Engineer: The target is the flagellar protein FliL from Helicobacter.

Target sequence: MDLINDKKEEENSDGGGSNAPSVQVANLSPEQQALLQNEAYKNPAAIQPIEKDFVINLKSPNPDNMREGGFVKFKATLLLGDKNTVKEIDAKVDVVRSVITDATSAFTGVELQSAQGRQKLANSIVSSLNSVLTDGKVAAIVFPDFVLQP

Starting minibinder sequence: SRPFLLIVRAKEKAAVRRELRYLEKKYGVKILEEYVLNPGENEMVFIVFYKSERIARRFLREFRRFIRRLGQ

Analyst: All structures and outcomes here are computed predictions about the interface, not measurements.

Engineer: What happens with R9T/F49Q/R57H?

Analyst: The modelled interface improves, and this design becomes the current lead. In the binder's first strand, T9 keeps arginine's backbone hydrogen bond with target S22. In the third strand, Q49 still rests against target L36, but trades packing on target K42 for a hydrogen bond to its backbone. In the second helix, H57 lies against target L3, which arginine only grazed. This design alone cannot apportion the credit.

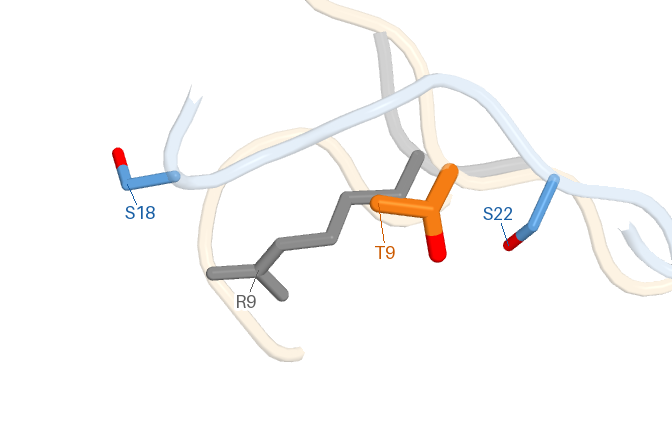
R9T is shown with the old side chain in gray, the new one in orange, and target S18 and S22 in blue. The close-ups each come from a single predicted structure, whose polar contacts are dashed; a bond that most other predictions lack is treated as absent in the text.

Engineer: And L5I, in the first strand?

Analyst: Predicted affinity is essentially unchanged, so L5 stays. Isoleucine keeps the backbone pairing with target A26 and the contacts with target A26 and Q32. It also reaches target L28, while binder I47 loses that contact and some other packing disappears, so the differences may cancel.

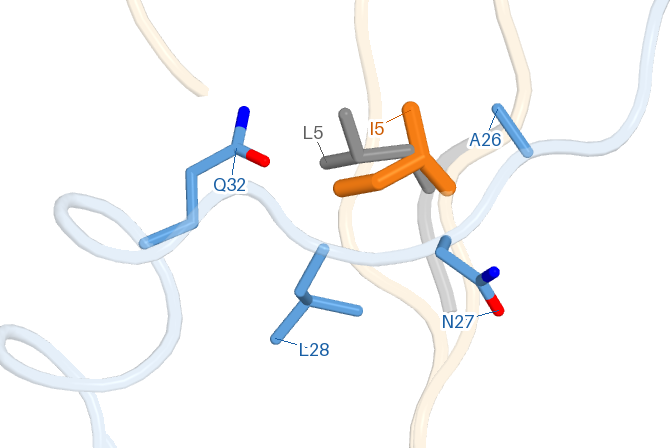
L5I is shown with target A26, N27, L28 and Q32.

Engineer: How about A14E/Y35Q?

Analyst: That is a predicted gain, and both changes are carried forward. In a binder loop, Y35 lay against target R118, F143 and F146. Q35 gives up F143, but its amide adds a hydrogen bond to R118. In the first helix, E14 just reaches target K75, where alanine had no steady contact. Either polar addition could be helping.

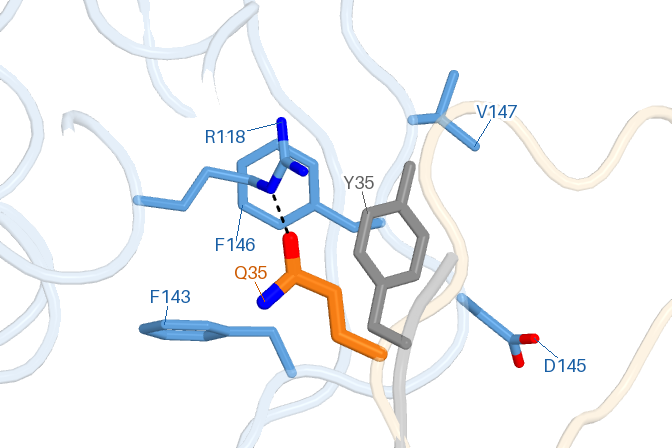
Y35Q is shown with target R118, F143, D145, F146 and V147.

Engineer: What if T9R puts the original arginine back?

Analyst: The modelled interface deteriorates sharply. The backbone bond with target S22 survives, but the binder shifts, and its K13 and R17 lose their salt bridges to target D145. Threonine stays, its advantage perhaps being a compact, branched side chain that suits a strand.

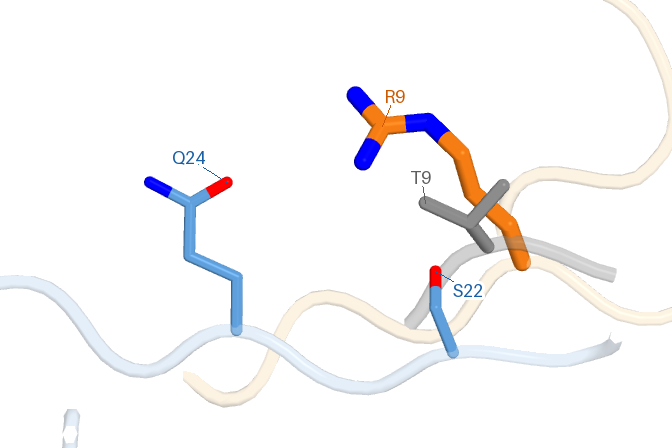
T9R is shown with target S22 and Q24.

Engineer: And reverting position 57, with H57R?

Analyst: The calculation strongly disfavors it. Histidine sat against target L3, whereas arginine only brushes target M1 and L3. The binder moves and finds other contacts, but its P3 leaves target L36 and its K13 loses the salt bridge to target D145. H57 may help seat this lead, and it is retained.

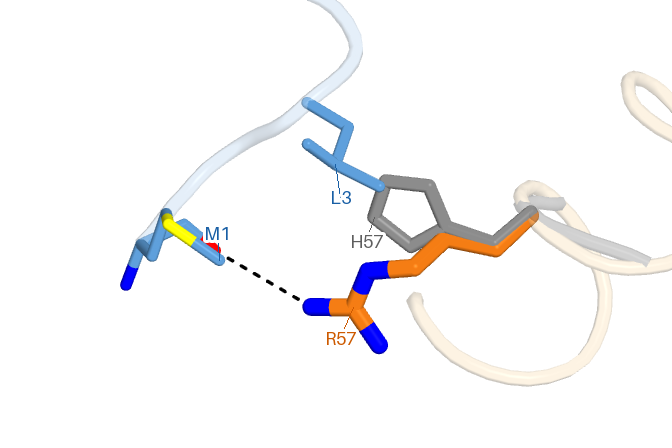
H57R is shown with target M1 and L3, with the old binder laid onto the new pose.

Engineer: What does T9R/E34A do?

Analyst: It brings a large predicted loss. In the current lead, T9 pairs with target S22 and loop residue E34 grazes target Q32 and L35. The variant has no reliable placement, so its contacts cannot be read. T9R was damaging alone, which leaves the effect of E34A open.

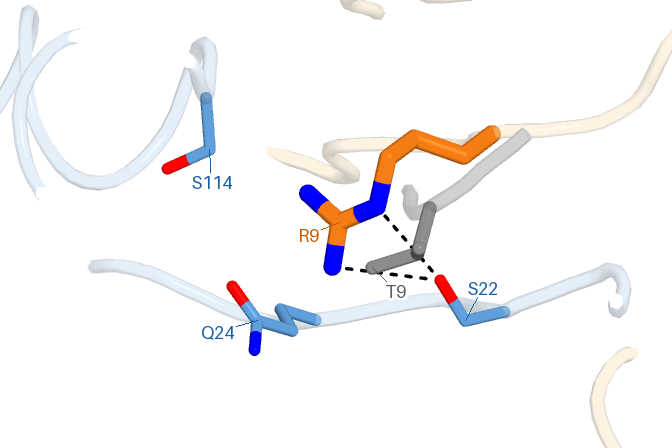
T9R is shown with target S22, Q24 and S114.

Engineer: How does F4Y/H57N/G71A fare?

Analyst: Predicted affinity decreases steeply. In the first strand, Y4 keeps target V25 but loses target L3, and N57 lets go of L3 too. A71, in the second helix, sits more firmly on target P21 than glycine did. Elsewhere, binder Q35 and V36 lose their hydrogen bonds to target R118 and F146, respectively. No single change can be blamed, and none is kept.

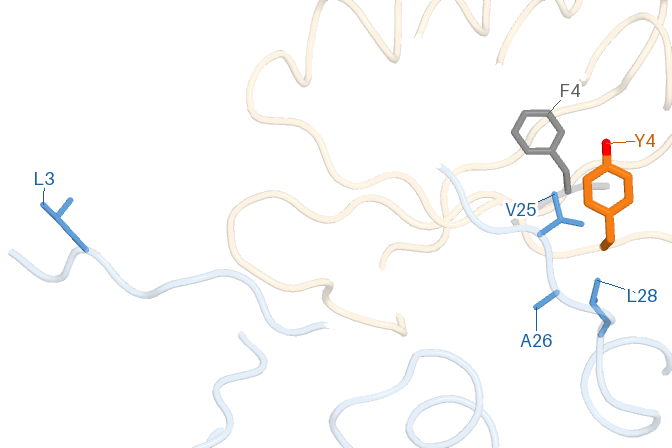
F4Y is shown with target L3, V25, A26 and L28.

Engineer: What about F4W/L70Q?

Analyst: The pair is heavily disfavored by the calculation, which finds no dependable binding arrangement. Binder F4 had rested on target L3 and V25, while L70, in the second helix, only skimmed target P21. Tryptophan might be too bulky there, but its effect cannot be separated from that of the polar glutamine.

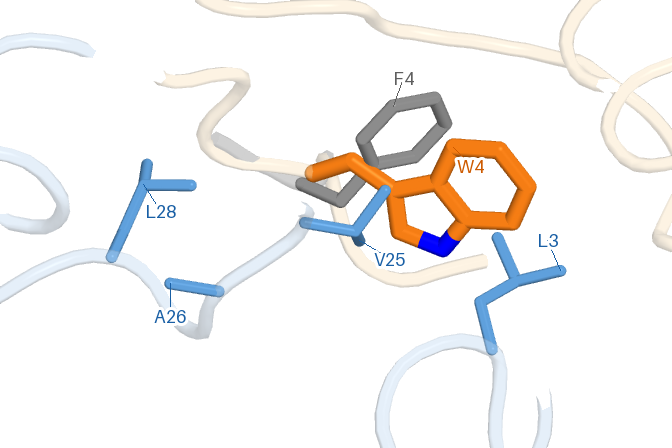
F4W is shown with target L3, V25, A26 and L28, with the variant laid onto the earlier design's pose.

Engineer: And V45F, in the third strand?

Analyst: Predicted affinity increases, making this the current lead. Neither valine nor phenylalanine steadily touches the target, so direct contacts do not explain it. Binder E34 and I47 gain packing on target Q32, and binder L37 on target Q113, while binder Q35 loses target R118. The larger side chain may adjust the binder's own packing.

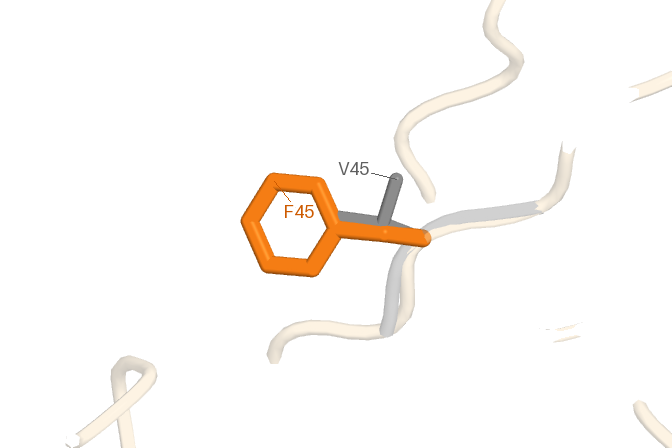
V45F is shown with no target residue close enough to be drawn.

Engineer: What comes of P3V/K30P?

Analyst: A large predicted loss, so neither is adopted. Binder loop residue P3 nestled against target L28 and L36, but valine hardly reaches L28. In the second strand, K30 had a hydrogen bond to target N43, and proline makes no steady contact. Binder Q49 also loses its hold on target L36 and K42.

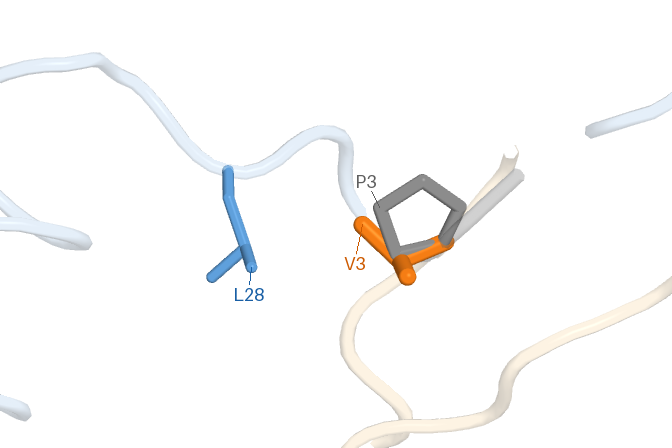
P3V is shown with target L28, with the old binder laid onto the new pose.

Engineer: How does H57R behave with F45 present?

Analyst: The modelled interface holds about level, and H57 stays. Arginine exchanges histidine's packing on target M1 and L3 for a salt bridge with target D6, which plausibly compensates. That bridge was absent when the same change was made earlier, so a substitution's effect can depend on the rest of the binder.

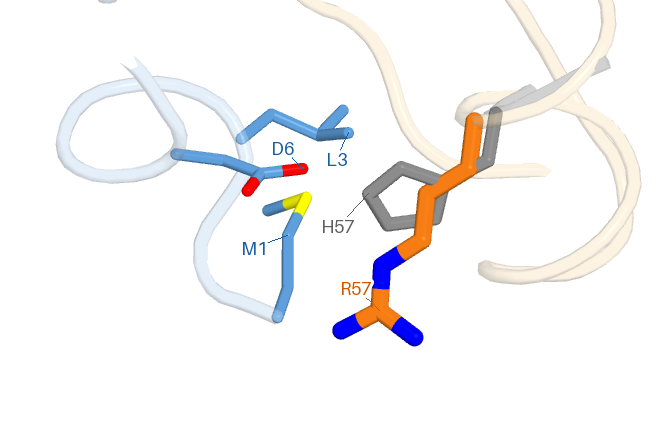
H57R is shown with target M1, L3 and D6.

Engineer: What is the result of E33V/L37Y?

Analyst: The modelled interface deteriorates badly. Binder loop residue L37 fitted against target Q113, F146 and L148, whereas tyrosine makes only glancing contact with target R118 and F146. In the second strand, E33 lay on target P144, near the like charge of target D145, and V33 instead forms a backbone hydrogen bond to target Y41. Losing leucine's hydrophobic fit is a plausible cause, though it is not isolated.

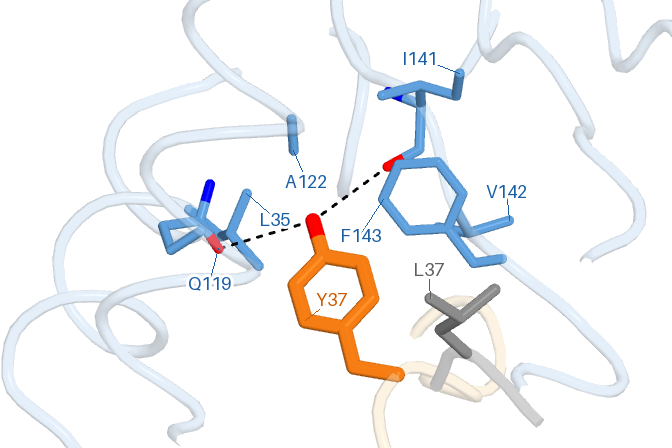
L37Y is shown with target L35, Q119, A122, I141, V142 and F143, with the old binder laid onto the new pose.

Engineer: And E34A by itself?

Analyst: It is favored by the calculation and joins the current lead. Glutamate touched and hydrogen-bonded to target Q32, while alanine only grazes target Q32 and P144. Some packing on target L36 and Y41 also goes, so the contacts do not explain the gain. The earlier loss with T9R/E34A probably owed more to T9R, although that design also lacked F45.

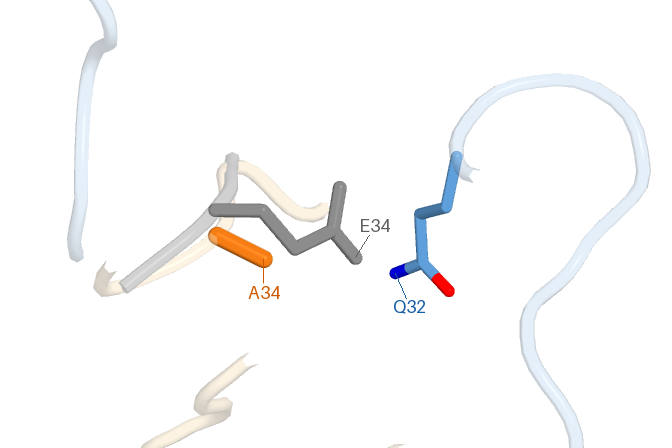
E34A is shown with target Q32.

Engineer: What follows from P3E/E14L?

Analyst: Predicted affinity decreases greatly. Binder E3 makes a backbone hydrogen bond to target Q33 but abandons proline's packing on target L28 and L36. Binder E14 has a salt bridge with target K75 in the current lead, which leucine cannot form, and the pose shifts. Each change removes a chemical match, so either could contribute.

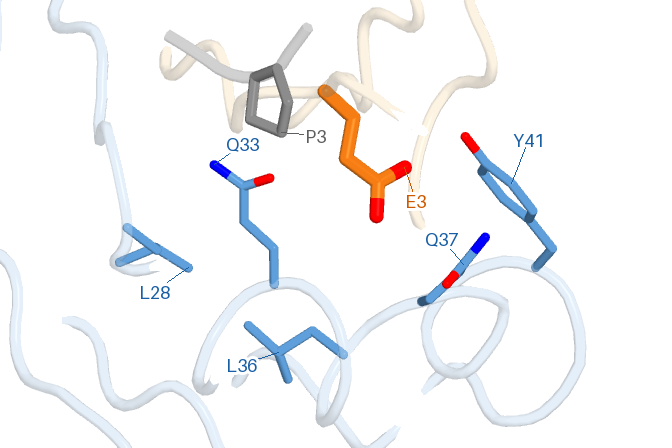
P3E is shown with target L28, Q33, L36, Q37 and Y41.

Engineer: How about T9Q/F63Y/G71V?

Analyst: The calculation strongly disfavors it and cannot place the binder with confidence. In the current lead, T9 pairs with target S22, while in the second helix F63 rests on target V23 and G71 brushes target P21. All the replacements are larger and might crowd this stretch, but the cause is unresolved.

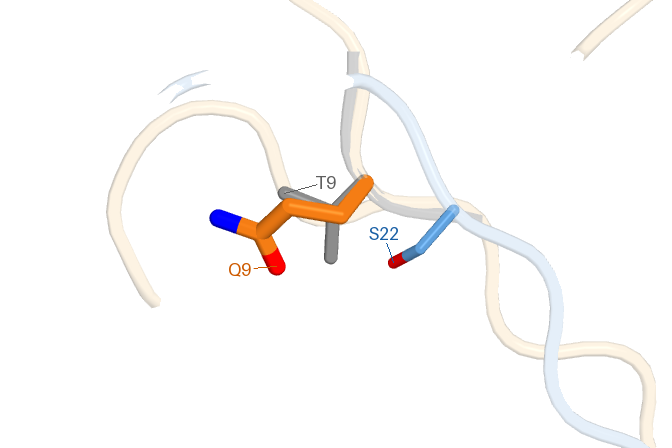
T9Q is shown with target S22, with the variant laid onto the earlier design's pose.

Engineer: What does K30P do alone?

Analyst: It gives a severe predicted loss, with no trustworthy pose. Proline lacks both lysine's polar side chain and a backbone NH, so it may disrupt the second strand as well as the hydrogen bond to target N43. This change could account for the P3V/K30P result, though that does not show P3V to be harmless.

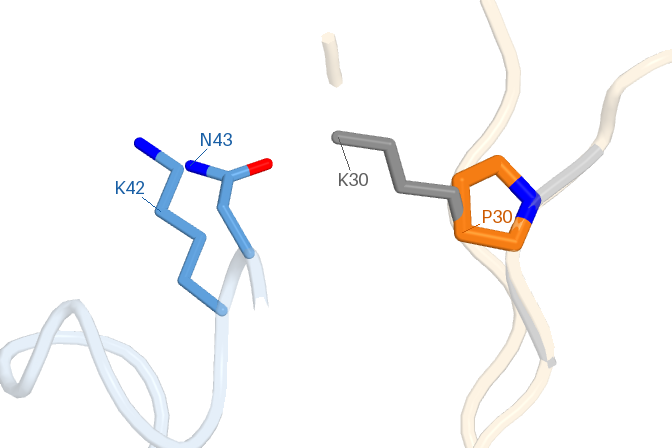
K30P is shown with target K42 and N43, with the variant laid onto the earlier design's pose.

Engineer: And F4D/E33L?

Analyst: The modelled interface deteriorates markedly. Binder D4 still touches target V25, but puts a charge against a hydrophobic side chain. Binder L33 trades target P144 for packing on target T77 and a backbone hydrogen bond to target Y41. The like-charge pairing with target D145 is gone, but so is binder K13's salt bridge to it. Either change may be responsible.

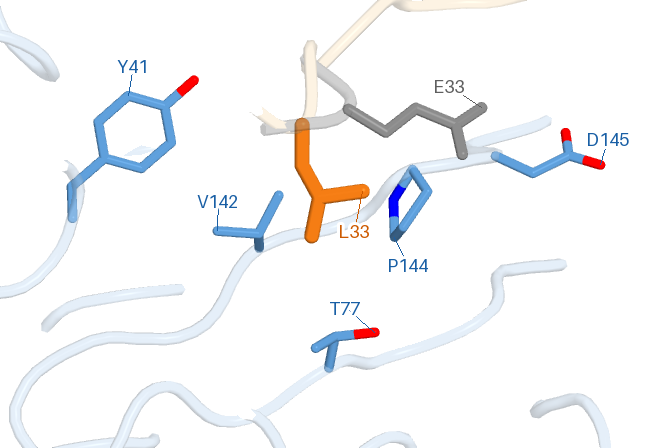
E33L is shown with target Y41, T77, V142, P144 and D145.

Engineer: Which design is best overall?

Analyst: The one carrying R9T/A14E/E34A/Y35Q/V45F/F49Q/R57H, a large predicted gain over the start, with a confidently modelled interface.

Final sequence: SRPFLLIVTAKEKEAVRRELRYLEKKYGVKILEAQVLNPGENEMFFIVQYKSERIAHRFLREFRRFIRRLGQ

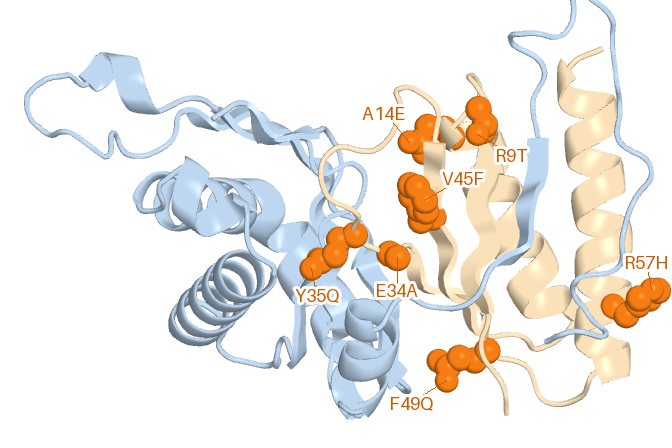
The whole final complex is shown with the target in pale blue, the binder in pale orange, and side chains that differ from the start as orange spheres.

Engineer: What does this target want from a binder?

Analyst: The predictions favor a strand whose L5, I7 and T9 pair through their backbones with target A26, Q24 and S22, with threonine much preferred to arginine at position 9. Hydrophobic side chains surround that pairing: binder P3 on target L28 and L36, binder F4 and L60 on target V25, and binder L6, F63 and I67 on target V23.

Along another stretch, binder L37 fits against target F146 and L148, and binder Q35 and N38 hydrogen-bond to the target's backbone. Complementary charges join binder K13 and R17 to target D145, and binder E14 to target K75, while polar binder K30 and Q49 bond to target N43 and K42. The calculation also favors alanine at binder position 34 and phenylalanine at 45, for unclear reasons. Histidine is the safer choice at 57, where arginine depends on context.

The predictions argue most directly against arginine at binder position 9 and proline at 30. Designs replacing binder P3, F4, E14, E33, L37 or F63 are also strongly disfavored, but those changes always come with others, so each warning is less certain.